The target is the bacterial RNA-binding protein KhpA.

Target sequence: MKQLVETIVKALVDSPEEVVVTEIAGEQSVTYEIKVGQKDTGKVIGKMGHTAQAIRTIIRAASAKTGKSATVQIDSMNDEQAETGLEEEQ

Starting nanobody, numbered sequentially along the chain: QVQLVESGGGLVQAGDSLRLSCAASGLTSSINELGWFRQAPGREREFVASILWSGTAFYGTDSVKGRFAISRDNAKNTMYLQMNSLKPEDTAVYYCAAEGVRRYKFGWFYWGQGTQVTVSS

Predicted starting complex, target first:
Amino acid sequence: MKQLVETIVKALVDSPEEVVVTEIAGEQSVTYEIKVGQKDTGKVIGKMGHTAQAIRTIIRAASAKTGKSATVQIDSMNDEQAETGLEEEQ
Amino acid sequence: QVQLVESGGGLVQAGDSLRLSCAASGLTSSINELGWFRQAPGREREFVASILWSGTAFYGTDSVKGRFAISRDNAKNTMYLQMNSLKPEDTAVYYCAAEGVRRYKFGWFYWGQGTQVTVSS
């Protein structure tokens, strides 16, 4: 699953060497934390999140065979915070 | 602001049913899935169920599948979780959550305060 997620994300970005996928496994769930280069976050998320939703849908379907639910989180590699004091959505 | 407020929790006996509600306000077009998570004492938060604007529902593990039903009323911006055949292992704080885009991130970033569900044997 982790390798599948990496393969999909690396195909979408300009800097595949900056892609990091972390699998955070729980007893009944798993979270795939996807970090990409800052210039690539938009490519993985897509307009209105449509690309990220598609990735989540594929991962959700594929993980059903394991009996665990899967969730997806996409972030910038550099742990860039929202500008200080701007932590909410616009 | 996105705000999620849960209600409907309580103490029930094994085999009982309970319906949780989540009143949502401030939803933007970048938020398109609402869901329920739960966290029992000493355990990690786990996914229970979610629902798209279309009404398409997703369920977590086999233990909730067939017993729980998620629904939503888009006109009222309210999501429901019908929990049937409750078991002591369903005891947890249940959280309403929203998934969407926030700035340069995607994920479950919006959470309610939680409602306690306790199922006695």

All structures and binding effects described here are computed, not measured.

Introduced into CDR1 of the nanobody, S29G improves the predicted affinity. Serine and glycine alike only graze M48, in a target loop, but the neighboring binder residue S30 now packs against that methionine. Losing the side chain may let CDR1 settle closer. This design becomes the template, the best so far, on which further mutations are made.

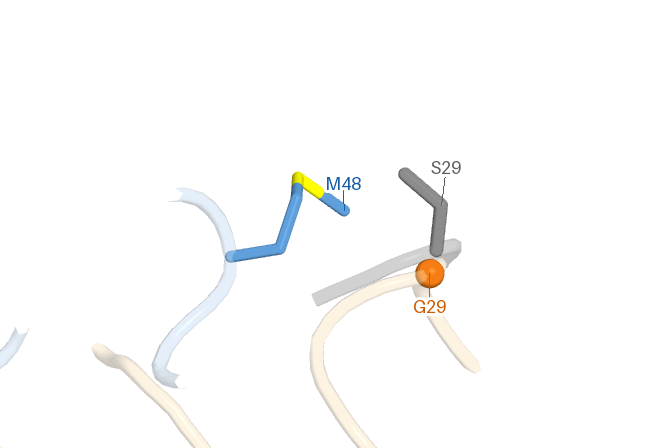
S29G beside target M48, with the old side chain in gray, the new one in orange and target residues in blue. These views use one predicted model apiece and draw its polar contacts as dashes; only those that persist from model to model count as bonds in the text.

As a variant of the template, V101Q in CDR3 is predicted to be a far weaker binder. Glutamine keeps the valine's contact with target I45 and adds a hydrogen bond to the backbone of target G49. Other contacts appear elsewhere, while binder F109 loses target Q73. A compact hydrophobic side chain probably suits I45 better than a long polar one, and valine stays.

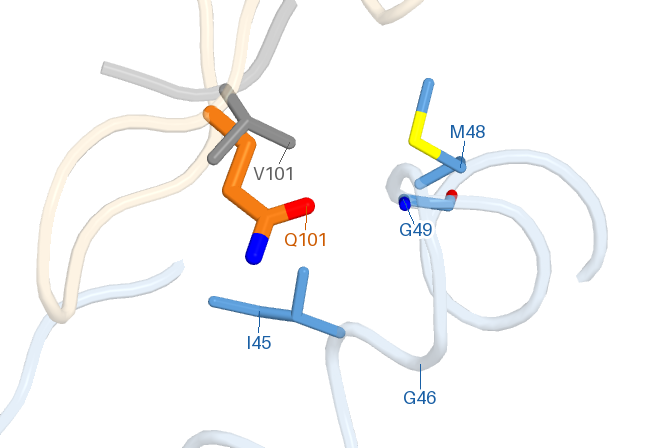
V101Q with target I45, G46, M48 and G49.

The outcome of K105R, also in CDR3, is a predicted gain in binding. Lysine forms salt bridges with target D75 and D79; arginine, in this model, keeps the D75 bridge and packs against target Q81. The contacts do not clearly explain the gain, though the broad guanidinium group may suit this acidic patch. R105 joins the template.

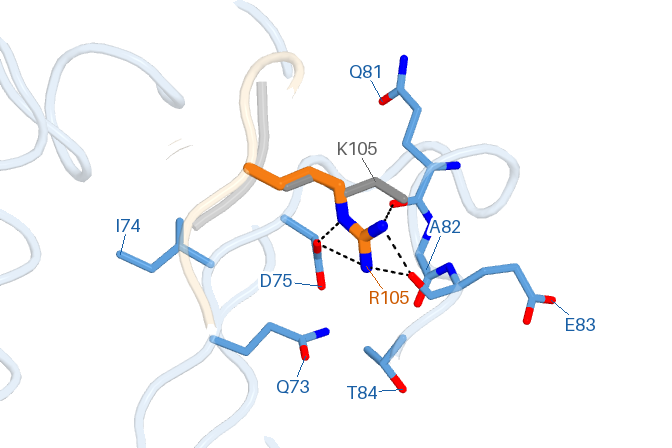
K105R with target residues including D75 and Q81.

Due to Y104G, the modelled interaction is reinforced. This CDR3 tyrosine only brushes the helical target residues T41 and I45, and glycine does the same. No new contact accounts for the result, but shedding an underused ring may help the loop fit. The template now carries S29G/Y104G/K105R.

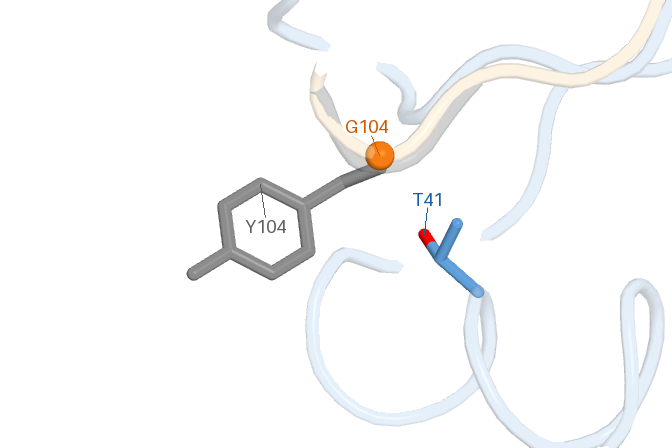
Y104G beside target T41.

With E99S in CDR3, the predicted affinity is essentially conserved. Glutamate makes a salt bridge with target R56 and a hydrogen bond to target T71, whereas serine only hydrogen-bonds to R56. The pose shifts, and binder N32 and E33 gain contacts as S30 and F106 lose some, so the changes may cancel. The template keeps glutamate.

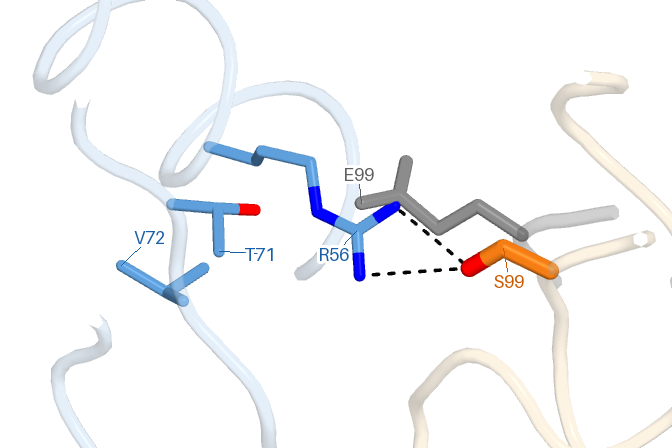
E99S with target R56, T71 and V72.

The G29A variant is expected to bind about as well as the template. Alanine packs against target M48, which glycine hardly reaches, yet the contact brings no clear benefit. Position 29 evidently has room for a methyl group, and glycine is retained.

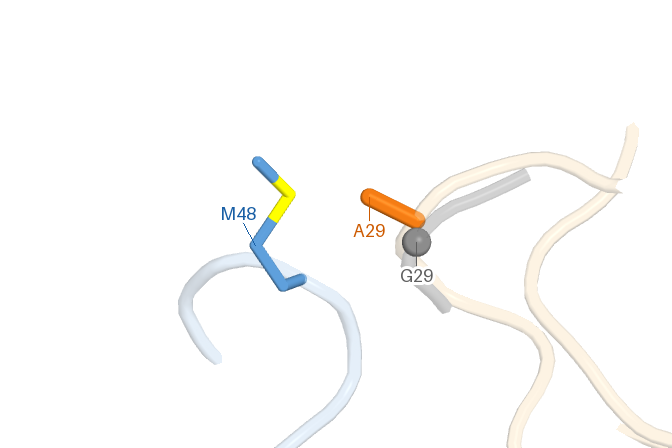
G29A beside target M48.

R105L results in a large predicted loss of binding. In the current template, the arginine forms salt bridges with target D75 and D79. Leucine cannot pair with these carboxylates, and the design yields no reliable docked structure, so its contacts cannot be read. The missing charge is a likely cause, and arginine stays.

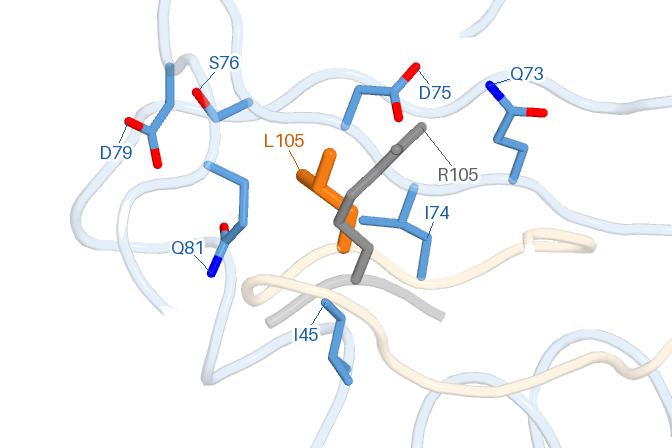
R105L with target residues including D75 and D79.

G107P severely undermines the computed interaction and is discarded. This CDR3 glycine makes only glancing contact with target V72, but with proline the nanobody cannot be placed with confidence. Proline restricts the backbone and lacks an amide hydrogen, so it may distort the adjacent binder residue F106, whose main chain hydrogen-bonds to that of target I74.

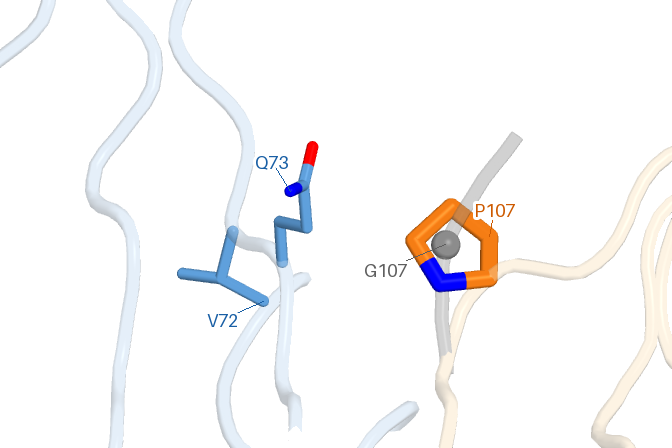
G107P with target V72 and Q73.

Introduced into CDR2, S54D leaves the predicted affinity about where it was. Neither serine nor aspartate makes a lasting contact with the target, so the new charge seems to have no partner. The template is unchanged.

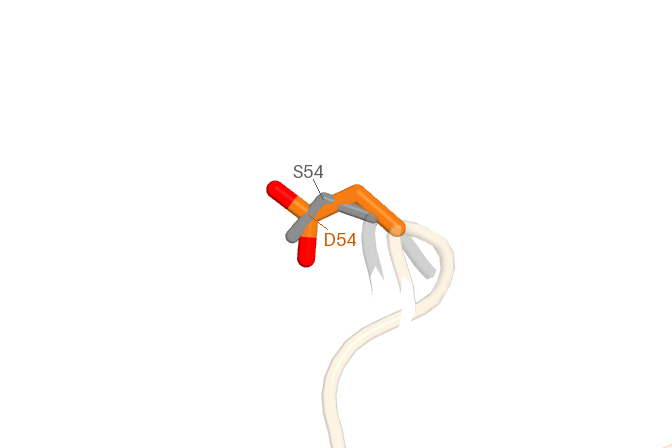
S54D, with no target residue close enough to be drawn.

The CDR1 variant S30N is modelled as a weaker binder than the template. Serine packs against target M48 and makes a backbone hydrogen bond with target Q53. Asparagine loses that bond and scarcely reaches M48, although binder N32 now packs on Q53. The larger side chain apparently fits less well here, and serine is kept.

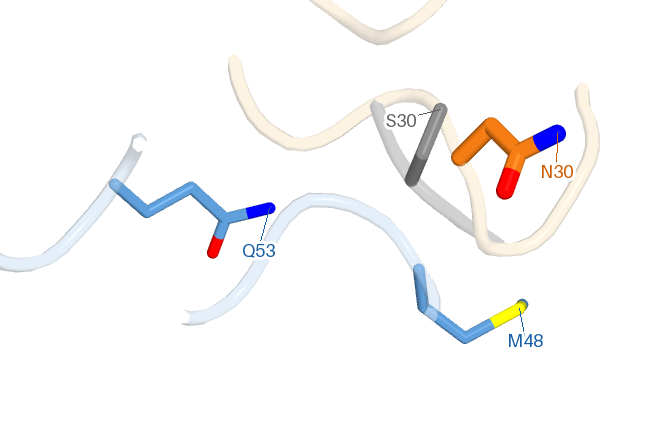
S30N with target M48 and Q53.

The outcome of F106Y in CDR3 is a predicted loss of binding. Phenylalanine lies between helix and strand on the target, against I45, A52, Q53, V72 and I74. Tyrosine keeps most of this, including the main-chain bond to I74, but loses Q53, as does binder S30. A hydroxyl is probably unwelcome in this largely hydrophobic site, and the mutation is dropped.

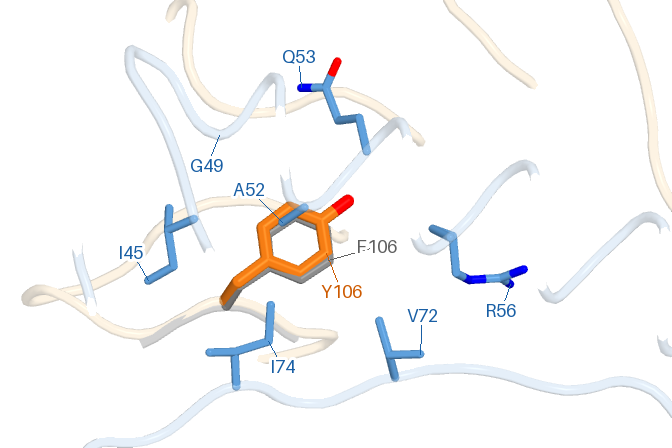
F106Y with target residues including I45, A52, Q53, V72 and I74.

With F106W, the modelled interaction is undisturbed. Tryptophan preserves the phenylalanine's packing and main-chain bond, and also reaches target R56. The site thus accepts a larger ring, which suggests that tyrosine's problem is its hydroxyl more than its bulk. With no clear gain, phenylalanine remains.

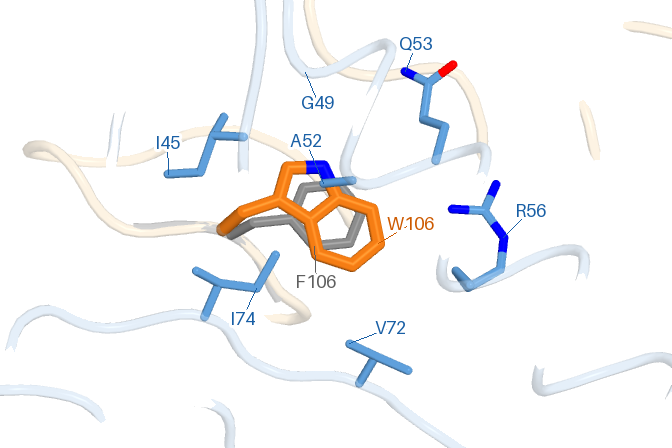
F106W with target residues including I45, A52, R56, V72 and I74.

Placing E33Q in CDR1 sharply compromises the predicted affinity. Glutamate forms salt bridges with R56 and R60 on the target helix, whereas glutamine makes only marginal contact with them. Binder S30 also loses its bond to target Q53, and F106 its contact with target V72. Since the two side chains are nearly the same shape, the charge appears to be what matters, and glutamate stays.

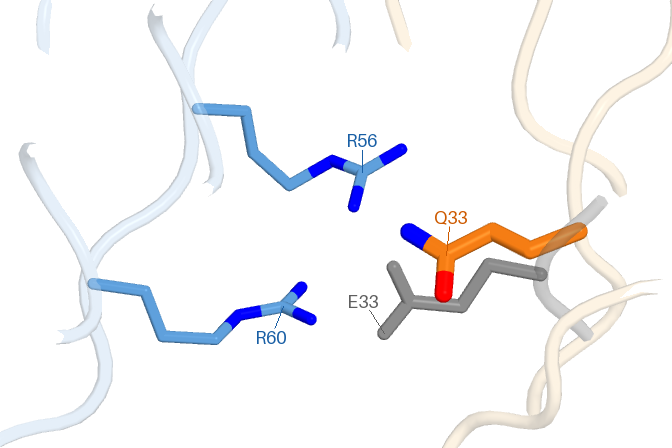
E33Q with target R56 and R60.

As a variant of the template, R103S in CDR3 is predicted to be an equally effective binder. The arginine pairs with target E83 in the starting model but has no persistent partner in the template, and serine has none either. Binder R105 picks up contact with target A82, to no clear effect. This charge looks dispensable, though the mutation is not adopted.

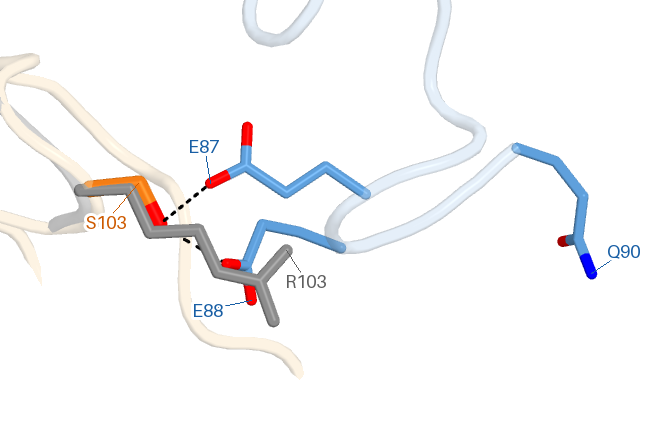
R103S with target E87, E88 and Q90.

Y59P in CDR2 brings no real change in computed binding. Tyrosine only skims target S69, and proline has no consistent contact. There seems to be little at the interface to lose here, and the template keeps tyrosine.

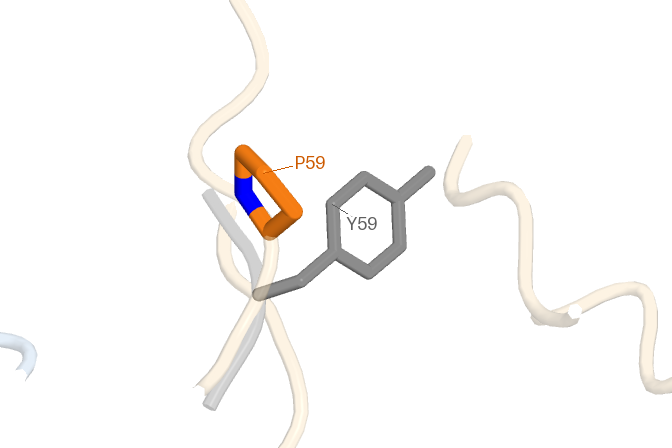
Y59P, with no target residue near enough to be drawn.

Due to R105F, the predicted interaction is badly undermined. Phenylalanine packs against target D75 but cannot replace the salt bridges to D75 and D79. The pose shifts, with binder S30 losing target M48 and F109 losing target Q73. Together with leucine, this suggests that hydrophobic bulk is no substitute for positive charge here, so arginine is retained.

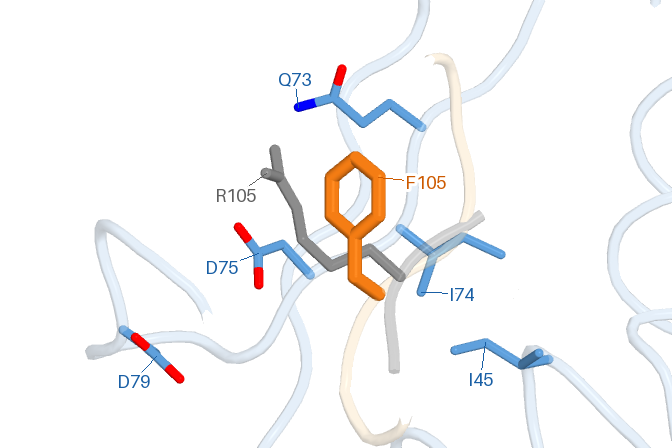
R105F with target residues including D75 and D79.

Introduced into the template, E99Y lowers the predicted affinity and is set aside. Tyrosine packs against and hydrogen-bonds to target R56, and bonds to the backbone of target V72, but gives up the R56 salt bridge and the bond to target T71. Serine loses those too and is tolerated, so the ring's bulk is a likelier cause than the missing charge alone.

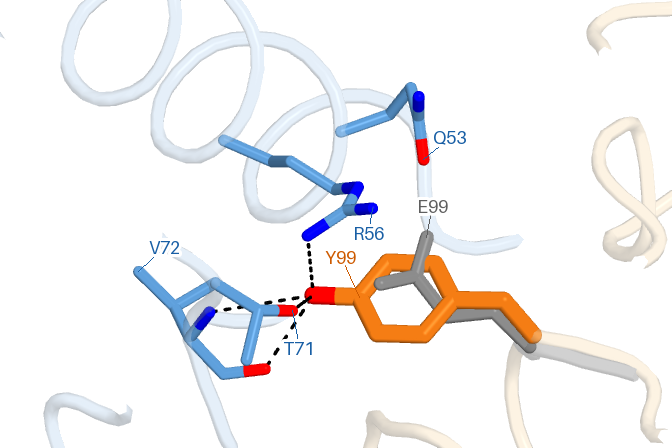
E99Y with target Q53, R56, T71 and V72.

The E33A variant is expected to be a far weaker binder than the template. Alanine makes no sustained target contact, so the salt bridges to target R56 and R60 disappear. Binder N32 and S50 form hydrogen bonds to these arginines, but apparently cannot compensate. As with glutamine, the result points to a need for negative charge, and glutamate is kept.

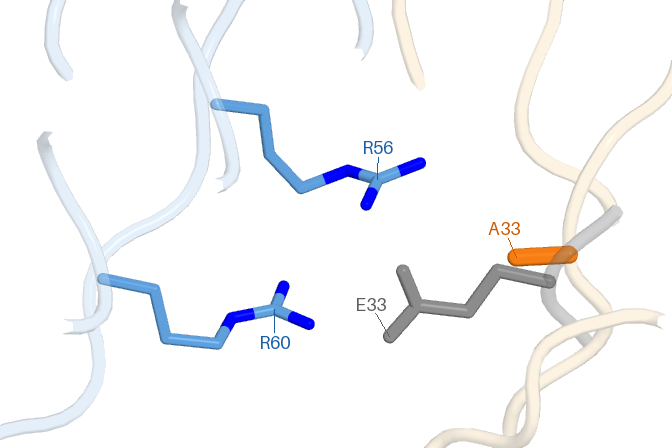
E33A with target R56 and R60.

The best design overall is S29G/Y104G/K105R, which has a confidently modelled interface and is predicted to bind far better than the starting nanobody.

Final sequence: QVQLVESGGGLVQAGDSLRLSCAASGLTGSINELGWFRQAPGREREFVASILWSGTAFYGTDSVKGRFAISRDNAKNTMYLQMNSLKPEDTAVYYCAAEGVRRGRFGWFYWGQGTQVTVSS

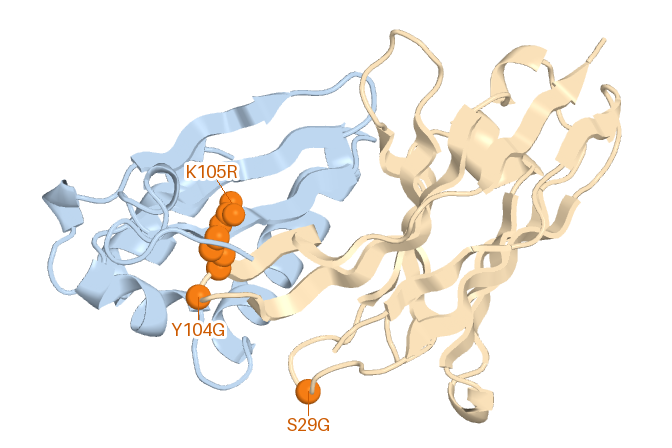
The final complex, with the target in pale blue, the nanobody in pale orange and the mutated positions 29, 104 and 105 as orange spheres.

For KhpA, the predictions favor an aromatic anchor supported by complementary charges. Binder position 106 takes phenylalanine or tryptophan against target I45, A52, V72 and I74. Position 33 needs a negative charge, here glutamate, facing target R56 and R60, and position 105 needs a positive one, preferably arginine, facing target D75 and D79.

Around these, the models favor small side chains: glycine or alanine at binder position 29 and serine at 30 near target M48, valine at 101, and glycine at 104 and 107. Position 99 accepts glutamate or serine, while 54, 59 and 103 tolerate the substitutions tried. Binder R43, F47, F58, T61 and F109 also contact the target, but their importance is untested.

The changes predicted to do most harm are neutralizing 33 or 105, putting glutamine at 101 and putting proline at 107. Tyrosine at 99 or 106 and asparagine at 30 are also best avoided.